The binder covers a broad surface of a Lachnospiraceae shikimate kinase, where helices and loops present hydrophobic patches among charged side chains. It is a minibinder of 63 residues in three helices.

Target sequence: MSQRKIPGSLFLIGFMGAGKSAVSACLHKRYGMELLEMDQEIERREGMKISRIFESRGEEYFRRAETDLLGELQGRSGLVVSCGGGAAMRPENVALMKQAGRIVLLRAKPETILKRVSENDDRPLLRGRKTAEGIRELMDRRSPVYEAACDLAVDTDEKSVDEICREILNRVREDS

Starting binder: SMSEEEIEAAVEKAVKLFVDLREKYGFSDDNLDELFRNTSYDLGNSEAYFMAKRQLKEAMEAR

Predicted complex (target, then binder):
């Protein structure tokens, strides 16, 4: 092995648009970690989109599928998991993640979220302070739970994906 | 704990935000679904997801 082994796995949590998918892909492609996208894996196993799972089977079914998947990851090494936005909201899930590795919170400001998810050039008339304030309010409802769950948190604003990956790996090795 | 009226108001506020995200910022159906599916945690109410999804559908059809 040409590189040092990270004990266990990494679980990326955070609000949508904080960079979970881009960072996990970079950790996979450039740093040799095995990638698991939780939402996509659940959809693959169930044969349907998560919105359809909610409609046909209910929310608790989906939340149990999240927990069951995390239970299957115990004992794995070198895995990076891109977690759905609600995964860390359930204490059982947080416990399973910590048993399997480390939880990394990706932080981003509301304005950064809007920029990253928006596919069009921003226009002044379409950029409302109300919209950013609305996103901030949703983030504020989740942030205390995310902060309490994580083993480390990384600010992603104005950083490249590769810079974020290097910061994660450096800090994980320092904490171990 | 939120009353039924407080839940309904919070859902209405969320739907207005989601309409703006779709119409003004081009959020995809998948992005919006990710926001919707966690409203039960955000509002402490298991029905909030379906209320928000129904209201969004009605709002988009009226446009």
């Amino acid at each position: 092995m040409s590189q040092r082994k990270i004990p266990g796995s990494l679980f990326l949590i955070g609000f949508m648009g904080a960079g979970k998918s881009a960072v996990s892909a970079c950790l996979h492609k450039r740093y040799g970690m095995e990638l698991l996208e939780m939402d996509q894996e659940i959809e693959r196993r169930e044969g349907m989109k998560i919105s359809r799972i909610f409609e046909s089977r209910g929310e608790e079914y989906f939340r149990r599928a999240e927990t069951d998947l995390l239970g299957e990851l115990q004992g794995r090494s070198g895995l990076v998991v891109s977690c759905g936005g609600g995964a860390a909201m359930r204490p059982e899930n947080v416990a399973l993640m910590k048993q399997a590795g480390r939880i990394v919170l990706l932080r981003a400001k509301p304005e950064t979220i809007l920029k990253r998810v928006s596919e069009n050039d921003d226009r002044p008339l379409l950029r409302g302070r109300k919209t950013a304030e609305g996103i901030r309010e949703l983030m504020d409802r989740r942030s205390p739970v995310y902060e309490a769950a994580c083993d480390l948190a990384v600010d992603t604003d104005e950083k490249s994906v590769d810079e974020i990956c290097r910061e994660i790996l450096n800090r994980v090795r320092e904490d171990s | 704990s939120m009353s039924e009226e407080e839940i309904e108001a919070a859902v209405e506020k969320a739907v207005k935000l989601f309409v703006d995200l779709r119409e003004k910022y081009g959020f995809s159906d998948d992005n919006l679904d990710e926001l919707f599916r966690n409203t039960s945690y955000d509002l402490g109410n298991s029905e909030a997801y379906f209320m928000a999804k129904r209201q969004l559908k009605e709002a988009m059809e009226a446009r």

All structures and outcomes here are computed predictions, with no experimental check. Each design makes one or two swaps in the parent sequence, meaning the best binder so far.

## Design 1: position 31

Problem: What happens when Asn31 in the binder's second helix changes to Glu?

Solution: Asn31 to Glu outperforms the starting binder in silico and is carried forward. Asn lies against target Met16 and Val117, whereas Glu keeps only Met16. Elsewhere, binder Asn38 shifts its hydrogen bond from target Arg63 to Arg142, and binder Tyr41 gains one to the backbone of target Met89. The new charge forms no salt bridge, so the benefit may be indirect.

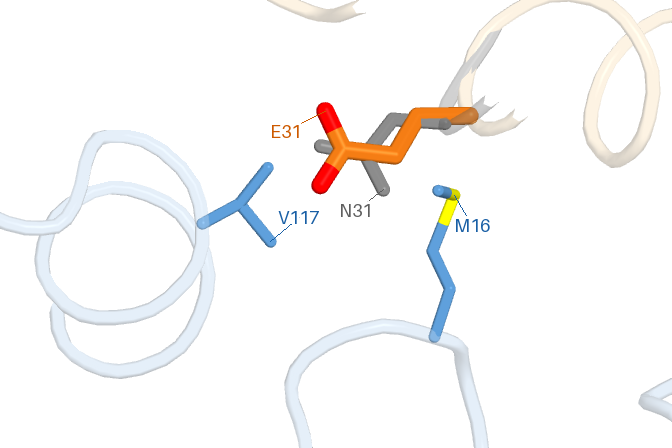
Asn31 to Glu beside target Met16 and Val117, with the old side chain gray, the new one orange and target residues blue. Dashes in these pictures mark polar contacts in a single prediction; some don't hold up in repeat predictions, and the text doesn't count them.

## Design 2: position 55

Problem: How does the binder fare with Gln55 to Glu in its third helix?

Solution: This design comes out behind the parent sequence in the prediction. Neither side chain has a lasting contact with the target. Binder Asn38 returns its hydrogen bond to target Arg63, and binder Phe50 loses target Glu55. An added negative charge may be unwelcome on a helix facing that acidic residue, though no direct contact explains the result.

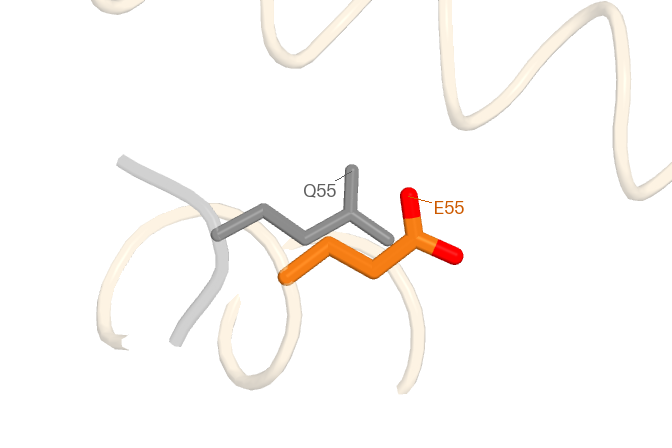
Gln55 to Glu in the binder, with no target residue near enough to draw.

## Design 3: position 31

Problem: What does an aromatic ring do in the swap Glu31 to Tyr?

Solution: The Tyr design underperforms in silico. Where Glu touches only target Met16, Tyr also reaches Val117 and hydrogen bonds to the Met16 backbone. However, binder Phe27 loses target Met16 and binder Leu21 loses target Ile135. The bulky ring may make its contacts at the expense of other hydrophobic packing.

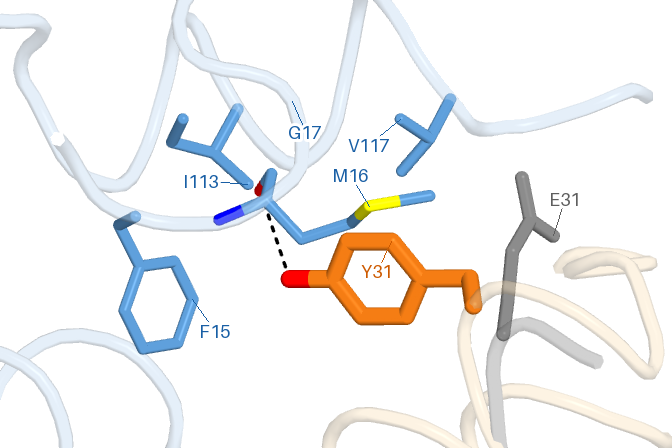
Glu31 to Tyr among target Phe15, Met16, Gly17, Ile113 and Val117.

## Design 4: positions 25 and 33

Problem: What follows from pairing Tyr25 to Thr in the first helix with Asp33 to His in the second?

Solution: The pair comes out far behind in the prediction. In the parent sequence, Tyr25 rests on target Leu114, Ser118 and Thr131, and Asp33 on target Ser51. The new design cannot be placed reliably on the target. Thr is probably too short to fill the ring's space, but either swap could be responsible.

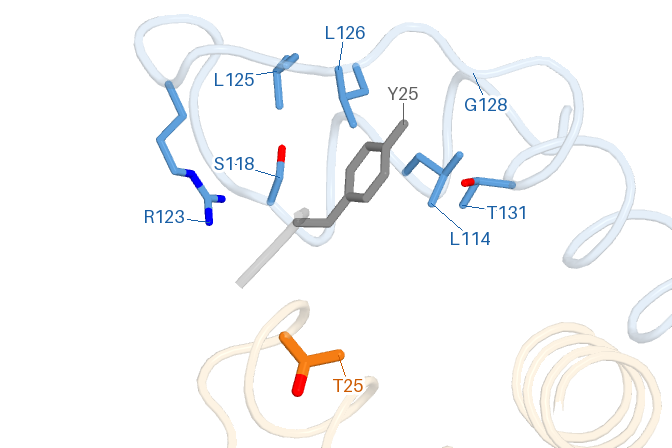
Tyr25 to Thr, overlaid on the parent sequence's pose, near target Leu114, Ser118 and Thr131.

## Design 5: position 40

Problem: What is the effect of one added methyl group, Ser40 to Thr, in the second helix?

Solution: In silico, the design underperforms the parent sequence. Ser hydrogen bonds to target Glu59, while Thr holds no consistent contact. Both carry a hydroxyl, so the branched side chain may have trouble pointing it at the carboxylate.

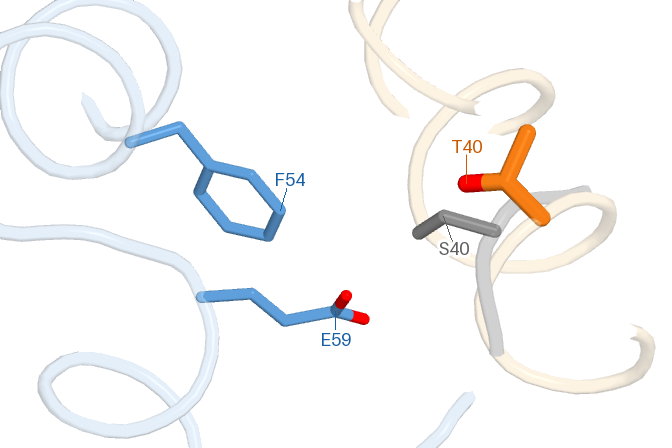
Ser40 to Thr beside target Phe54 and Glu59.

## Design 6: positions 24 and 41

Problem: How do Lys24 to Asn in the first helix and Tyr41 to Met in the second fare together?

Solution: They come out ahead in the prediction, and both join the parent sequence. Position 24 has no steady partner before or after. Tyr41 leans on target Met89 and hydrogen bonds to its backbone; Met gives up that bond but nestles against target Arg63, Gly86, Met89 and Arg90. Binder Asp20 also gains a hydrogen bond to target Thr131, and binder Glu31 reaches target Val117. A flexible, nonpolar chain plausibly fits this site better than a rigid ring, although neither swap is tested alone.

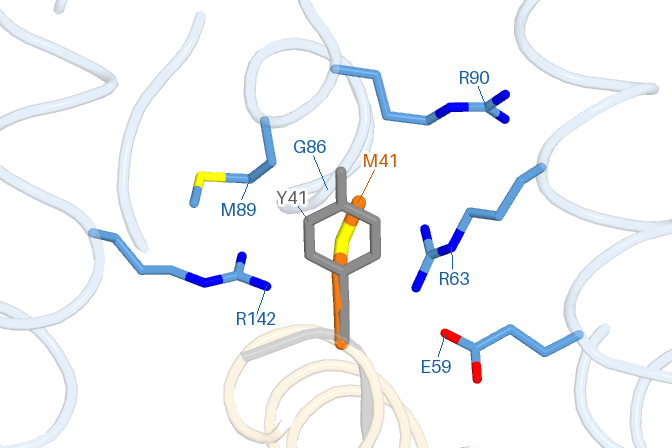
Tyr41 to Met among target Arg63, Gly86, Met89 and Arg90.

## Design 7: position 18

Problem: What comes of Phe18 to Leu in the first helix?

Solution: The prediction puts this design behind the parent sequence. Phe only grazes target Leu138, and Leu makes no regular contact. Binder Leu21 and Phe27 also lose target Ile135 and Leu114, respectively, although binder Leu17 gains Ile135. The ring may help position the hydrophobic residues around it.

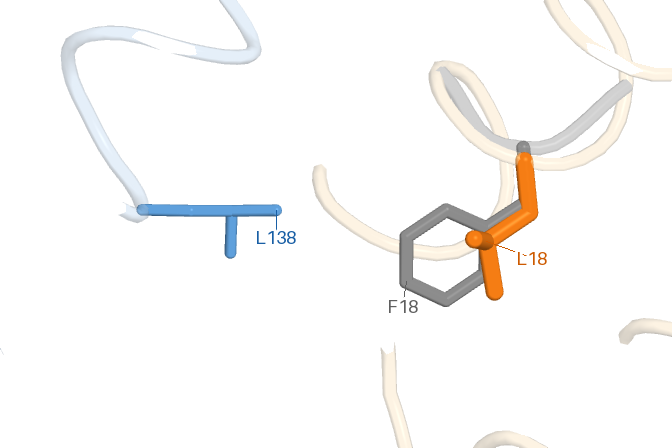
Phe18 to Leu near target Leu138.

## Design 8: positions 30 and 46

Problem: Where do Asp30 to Glu in the second helix and Ser46 to His in the third leave the binder?

Solution: Together they underperform in silico. Position 30 keeps its salt bridge to target Lys49. His46 lies against target Gly58 and Glu59 but lacks the hydrogen bond that Ser makes to Glu59, and binder Arg37 loses its salt bridge to target Asp39. These polar losses may outweigh the added packing, with each swap's share unknown.

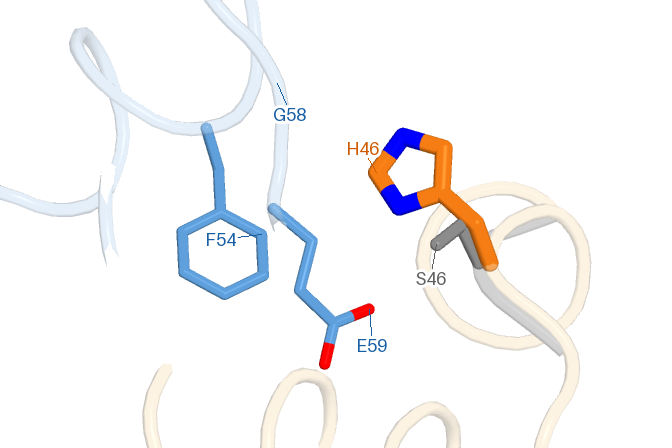
Ser46 to His beside target Phe54, Gly58 and Glu59.

## Design 9: positions 34 and 43

Problem: What do Glu34 to Leu and Leu43 to Ile do in the second helix?

Solution: This design underperforms by a wide margin in silico. Originally, Glu34 brushes target Met16 and Gly85, and Leu43 brushes target Arg141. The binder now sits differently, with Leu34 against target Glu137 and Ile43 just reaching target Leu125. Lightly contacting positions may thus help set the binder's orientation.

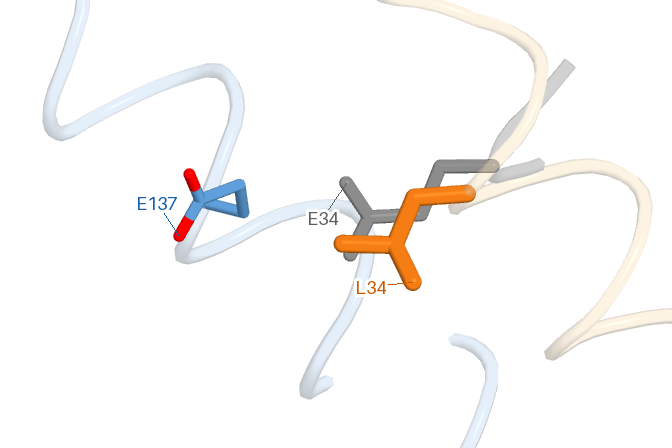
Glu34 to Leu near target Glu137, with the binders superimposed.

## Design 10: positions 10 and 53

Problem: How does Ala10 to Gly in the first helix combine with Lys53 to Phe in the third?

Solution: The combination lands far behind in the prediction. In the parent sequence, Ala10 skims target Arg141 and Lys53 forms a salt bridge with target Glu55. No dependable placement emerges after the swaps. Gly tends to loosen helices and Phe cannot pair with a charge as Lys does, so both could contribute.

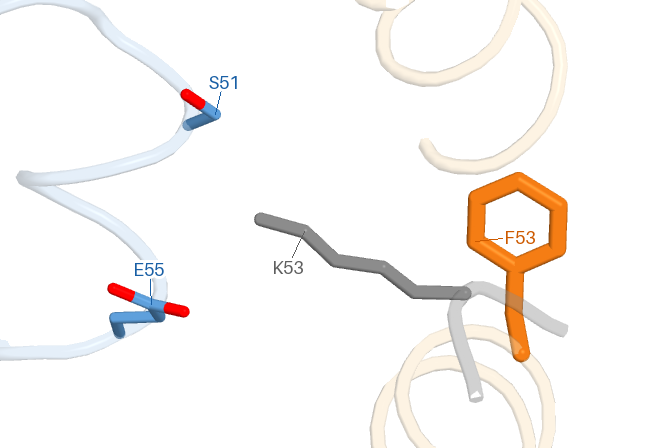
Lys53 to Phe with target Ser51 and Glu55.

## Design 11: position 34

Problem: What happens with the single swap Glu34 to Met?

Solution: It greatly underperforms the parent sequence in silico. The binder adopts another pose, exchanging the light contact of Glu with target Met16 and Gly85 for Met packing against target Gly134, Glu137 and Leu138. Both designs with a nonpolar residue here move, suggesting that Glu discourages competing arrangements in which its charge would be buried.

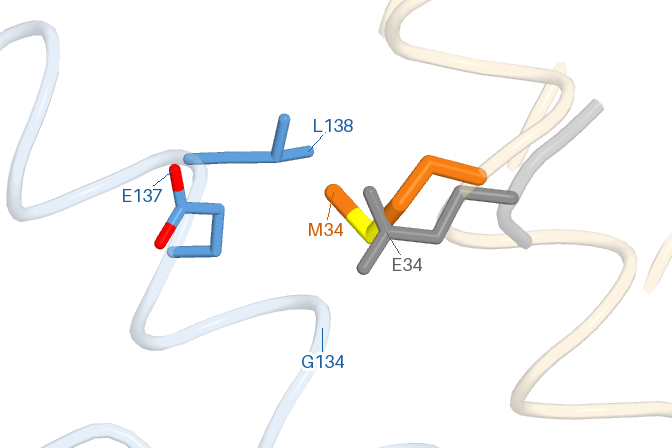
Glu34 to Met near target Gly134, Glu137 and Leu138, with the binders superimposed.

## Design 12: positions 17 and 37

Problem: What results from Leu17 to Phe in the first helix plus Arg37 to Met in the second?

Solution: The design comes out far behind in the prediction. Phe17 keeps the contacts of Leu with target Thr131, Gly134 and Leu138 and adds Ile135. Met37 retains target Ile50 and Phe54 and adds Phe62, but the salt bridge to target Asp39 disappears. Binder Met41 also loses target Gly86 and Arg90. Arg may suit its site by offering both a greasy stem and a charged tip, though the larger Phe17 could also be at fault.

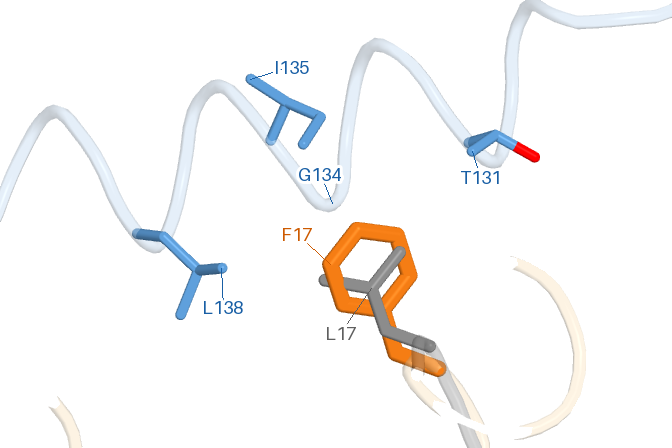
Leu17 to Phe against target Thr131, Gly134, Ile135 and Leu138.

## Design 13: position 41

Problem: How does Met41 to Asp fare among the target's arginines?

Solution: Asp underperforms Met in silico. It forms a salt bridge with target Arg142 but sits near the like charge of target Glu59, and the packing against target Arg63, Gly86, Met89 and Arg90 is gone. Taken with the Tyr version, this suggests that the site prefers a long, pliable, uncharged chain.

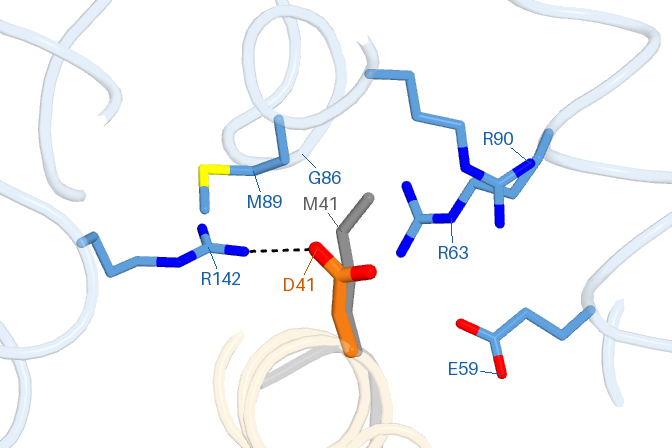
Met41 to Asp among target Glu59, Arg63, Met89 and Arg142.

## Design 14: positions 27 and 49

Problem: What is the effect of Phe27 to Tyr, in the loop after the first helix, with Tyr49 to Ala in the third helix?

Solution: The prediction places the pair far behind. Phe27 tucks against target Met16, Leu114 and Val117, whereas Tyr lies on target Arg116. Ala49 loses the contact of Tyr with target Phe54. A hydroxyl may be unwelcome in the first hydrophobic patch and a methyl too small for the second, but these effects cannot be separated.

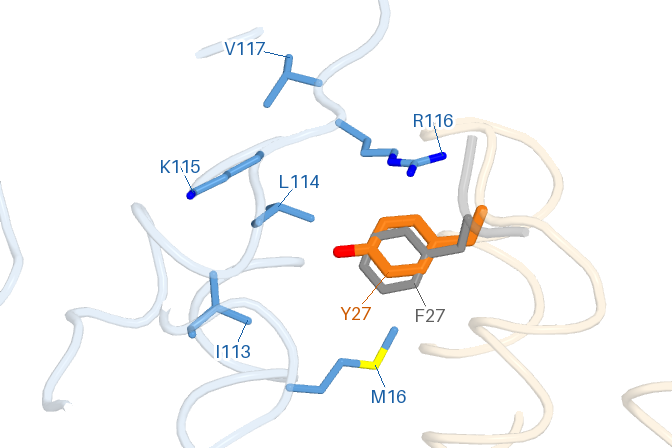
Phe27 to Tyr near target Met16, Leu114, Arg116 and Val117.

## Design 15: positions 18 and 46

Problem: What happens when Phe18 to Leu is joined by Ser46 to Gly?

Solution: This design underperforms heavily in silico. Position 18 loses its faint contact with target Leu138, and position 46 its hydrogen bond to target Glu59. Since Phe18 to Leu alone costs less, Gly probably adds to the loss, through the missing hydroxyl or a floppier third helix.

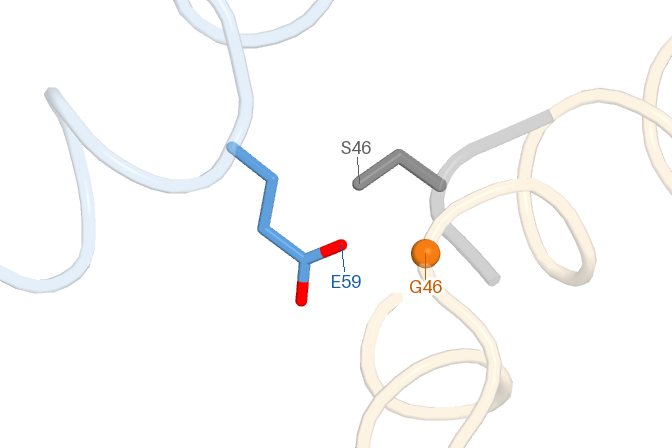
Ser46 to Gly beside target Glu59.

## Design 16: positions 35 and 38

Problem: How does the second helix take two larger side chains, Leu35 to Phe and Asn38 to Arg?

Solution: The result is far behind the parent sequence in the prediction. Beforehand, Leu35 rests on target Met16 and Asn38 hydrogen bonds to target Arg142. Afterward the binder is repositioned, with Phe35 on target Thr131, Gly134 and Ile135, and Arg38 in salt bridges with target Glu133 and Glu137. Repulsion from target Arg142 or crowding at Met16 could drive the move.

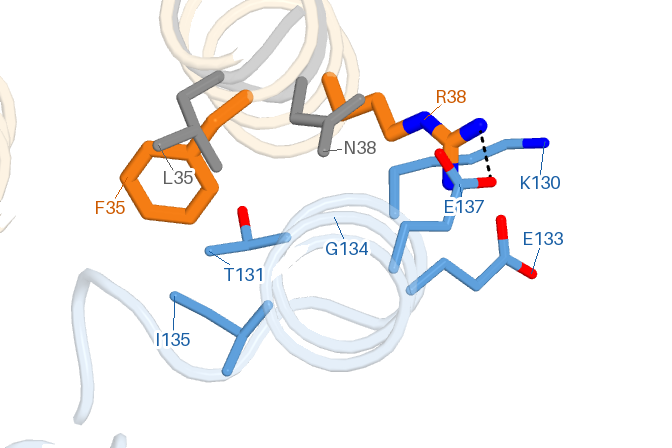
Asn38 to Arg and Leu35 to Phe near target Thr131, Glu133, Ile135 and Glu137, with the binders superimposed.

## Design 17: position 43

Problem: What does Leu43 to His do in the second helix?

Solution: In silico, it underperforms severely. Leu makes only glancing contact with target Arg141, yet the His design has no reliable pose. So small a contact does not explain this; Leu may instead support the binder's own fold.

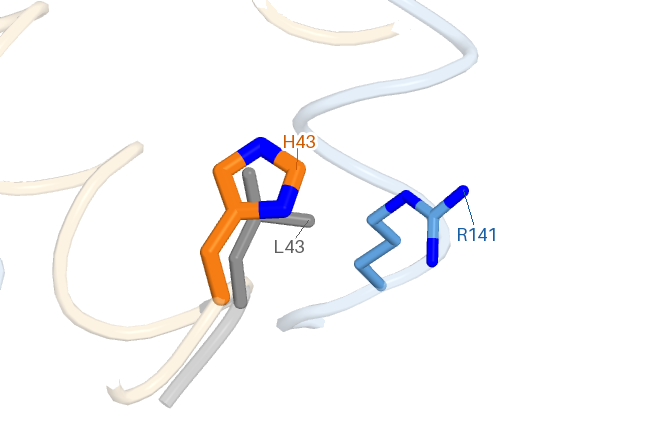
Leu43 to His near target Arg141.

## Design 18: position 21

Problem: How does the binder respond to Leu21 to Lys in its first helix?

Solution: It comes out far behind in the prediction. Leu sits against target Ile135, while with Lys the binder's placement becomes uncertain. The likely cause is the cost of burying a charge on a hydrophobic surface.

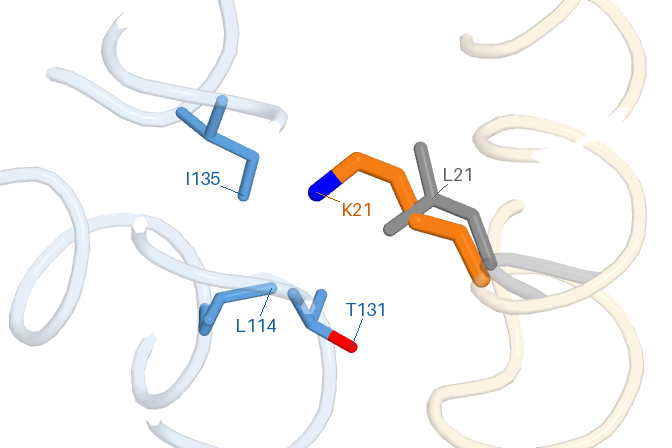
Leu21 to Lys among target Leu114, Thr131 and Ile135.

## What the target wants

The best binder is design 6, which carries Lys24 to Asn, Asn31 to Glu and Tyr41 to Met and far outperforms the starting binder in silico.

Final binder: SMSEEEIEAAVEKAVKLFVDLRENYGFSDDELDELFRNTSMDLGNSEAYFMAKRQLKEAMEAR

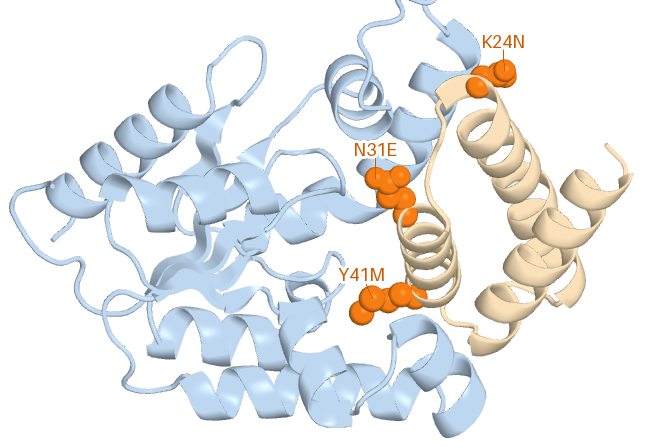
The final complex, with the target pale blue, the binder pale orange and side chains that differ from the start as orange spheres.

The predictions favor a hydrophobic group of binder Leu17, Leu21, Tyr25, Phe27 and Leu35, covering target Met16, Leu114, Val117 and the helix from Thr131 to Leu138. Beside it, Glu does best of the residues tried at binder position 31. They also favor flexible Met at 41, against target Met89 and nearby arginines, and a ring at 49, against target Phe54.

The preferred polar contacts join binder Ser40 and Ser46 to target Glu59, binder Arg37 to target Asp39, binder Asn38 to target Arg142, and binder Lys53 to target Glu55. Many of these preferences, hydrophobic and polar, rest on paired swaps and remain tentative.

The predictions argue against Lys at binder position 21, Asp at 41, Thr at 40 and nonpolar side chains at 34. They also favor keeping binder Phe18 and Leu43, however little these touch the target.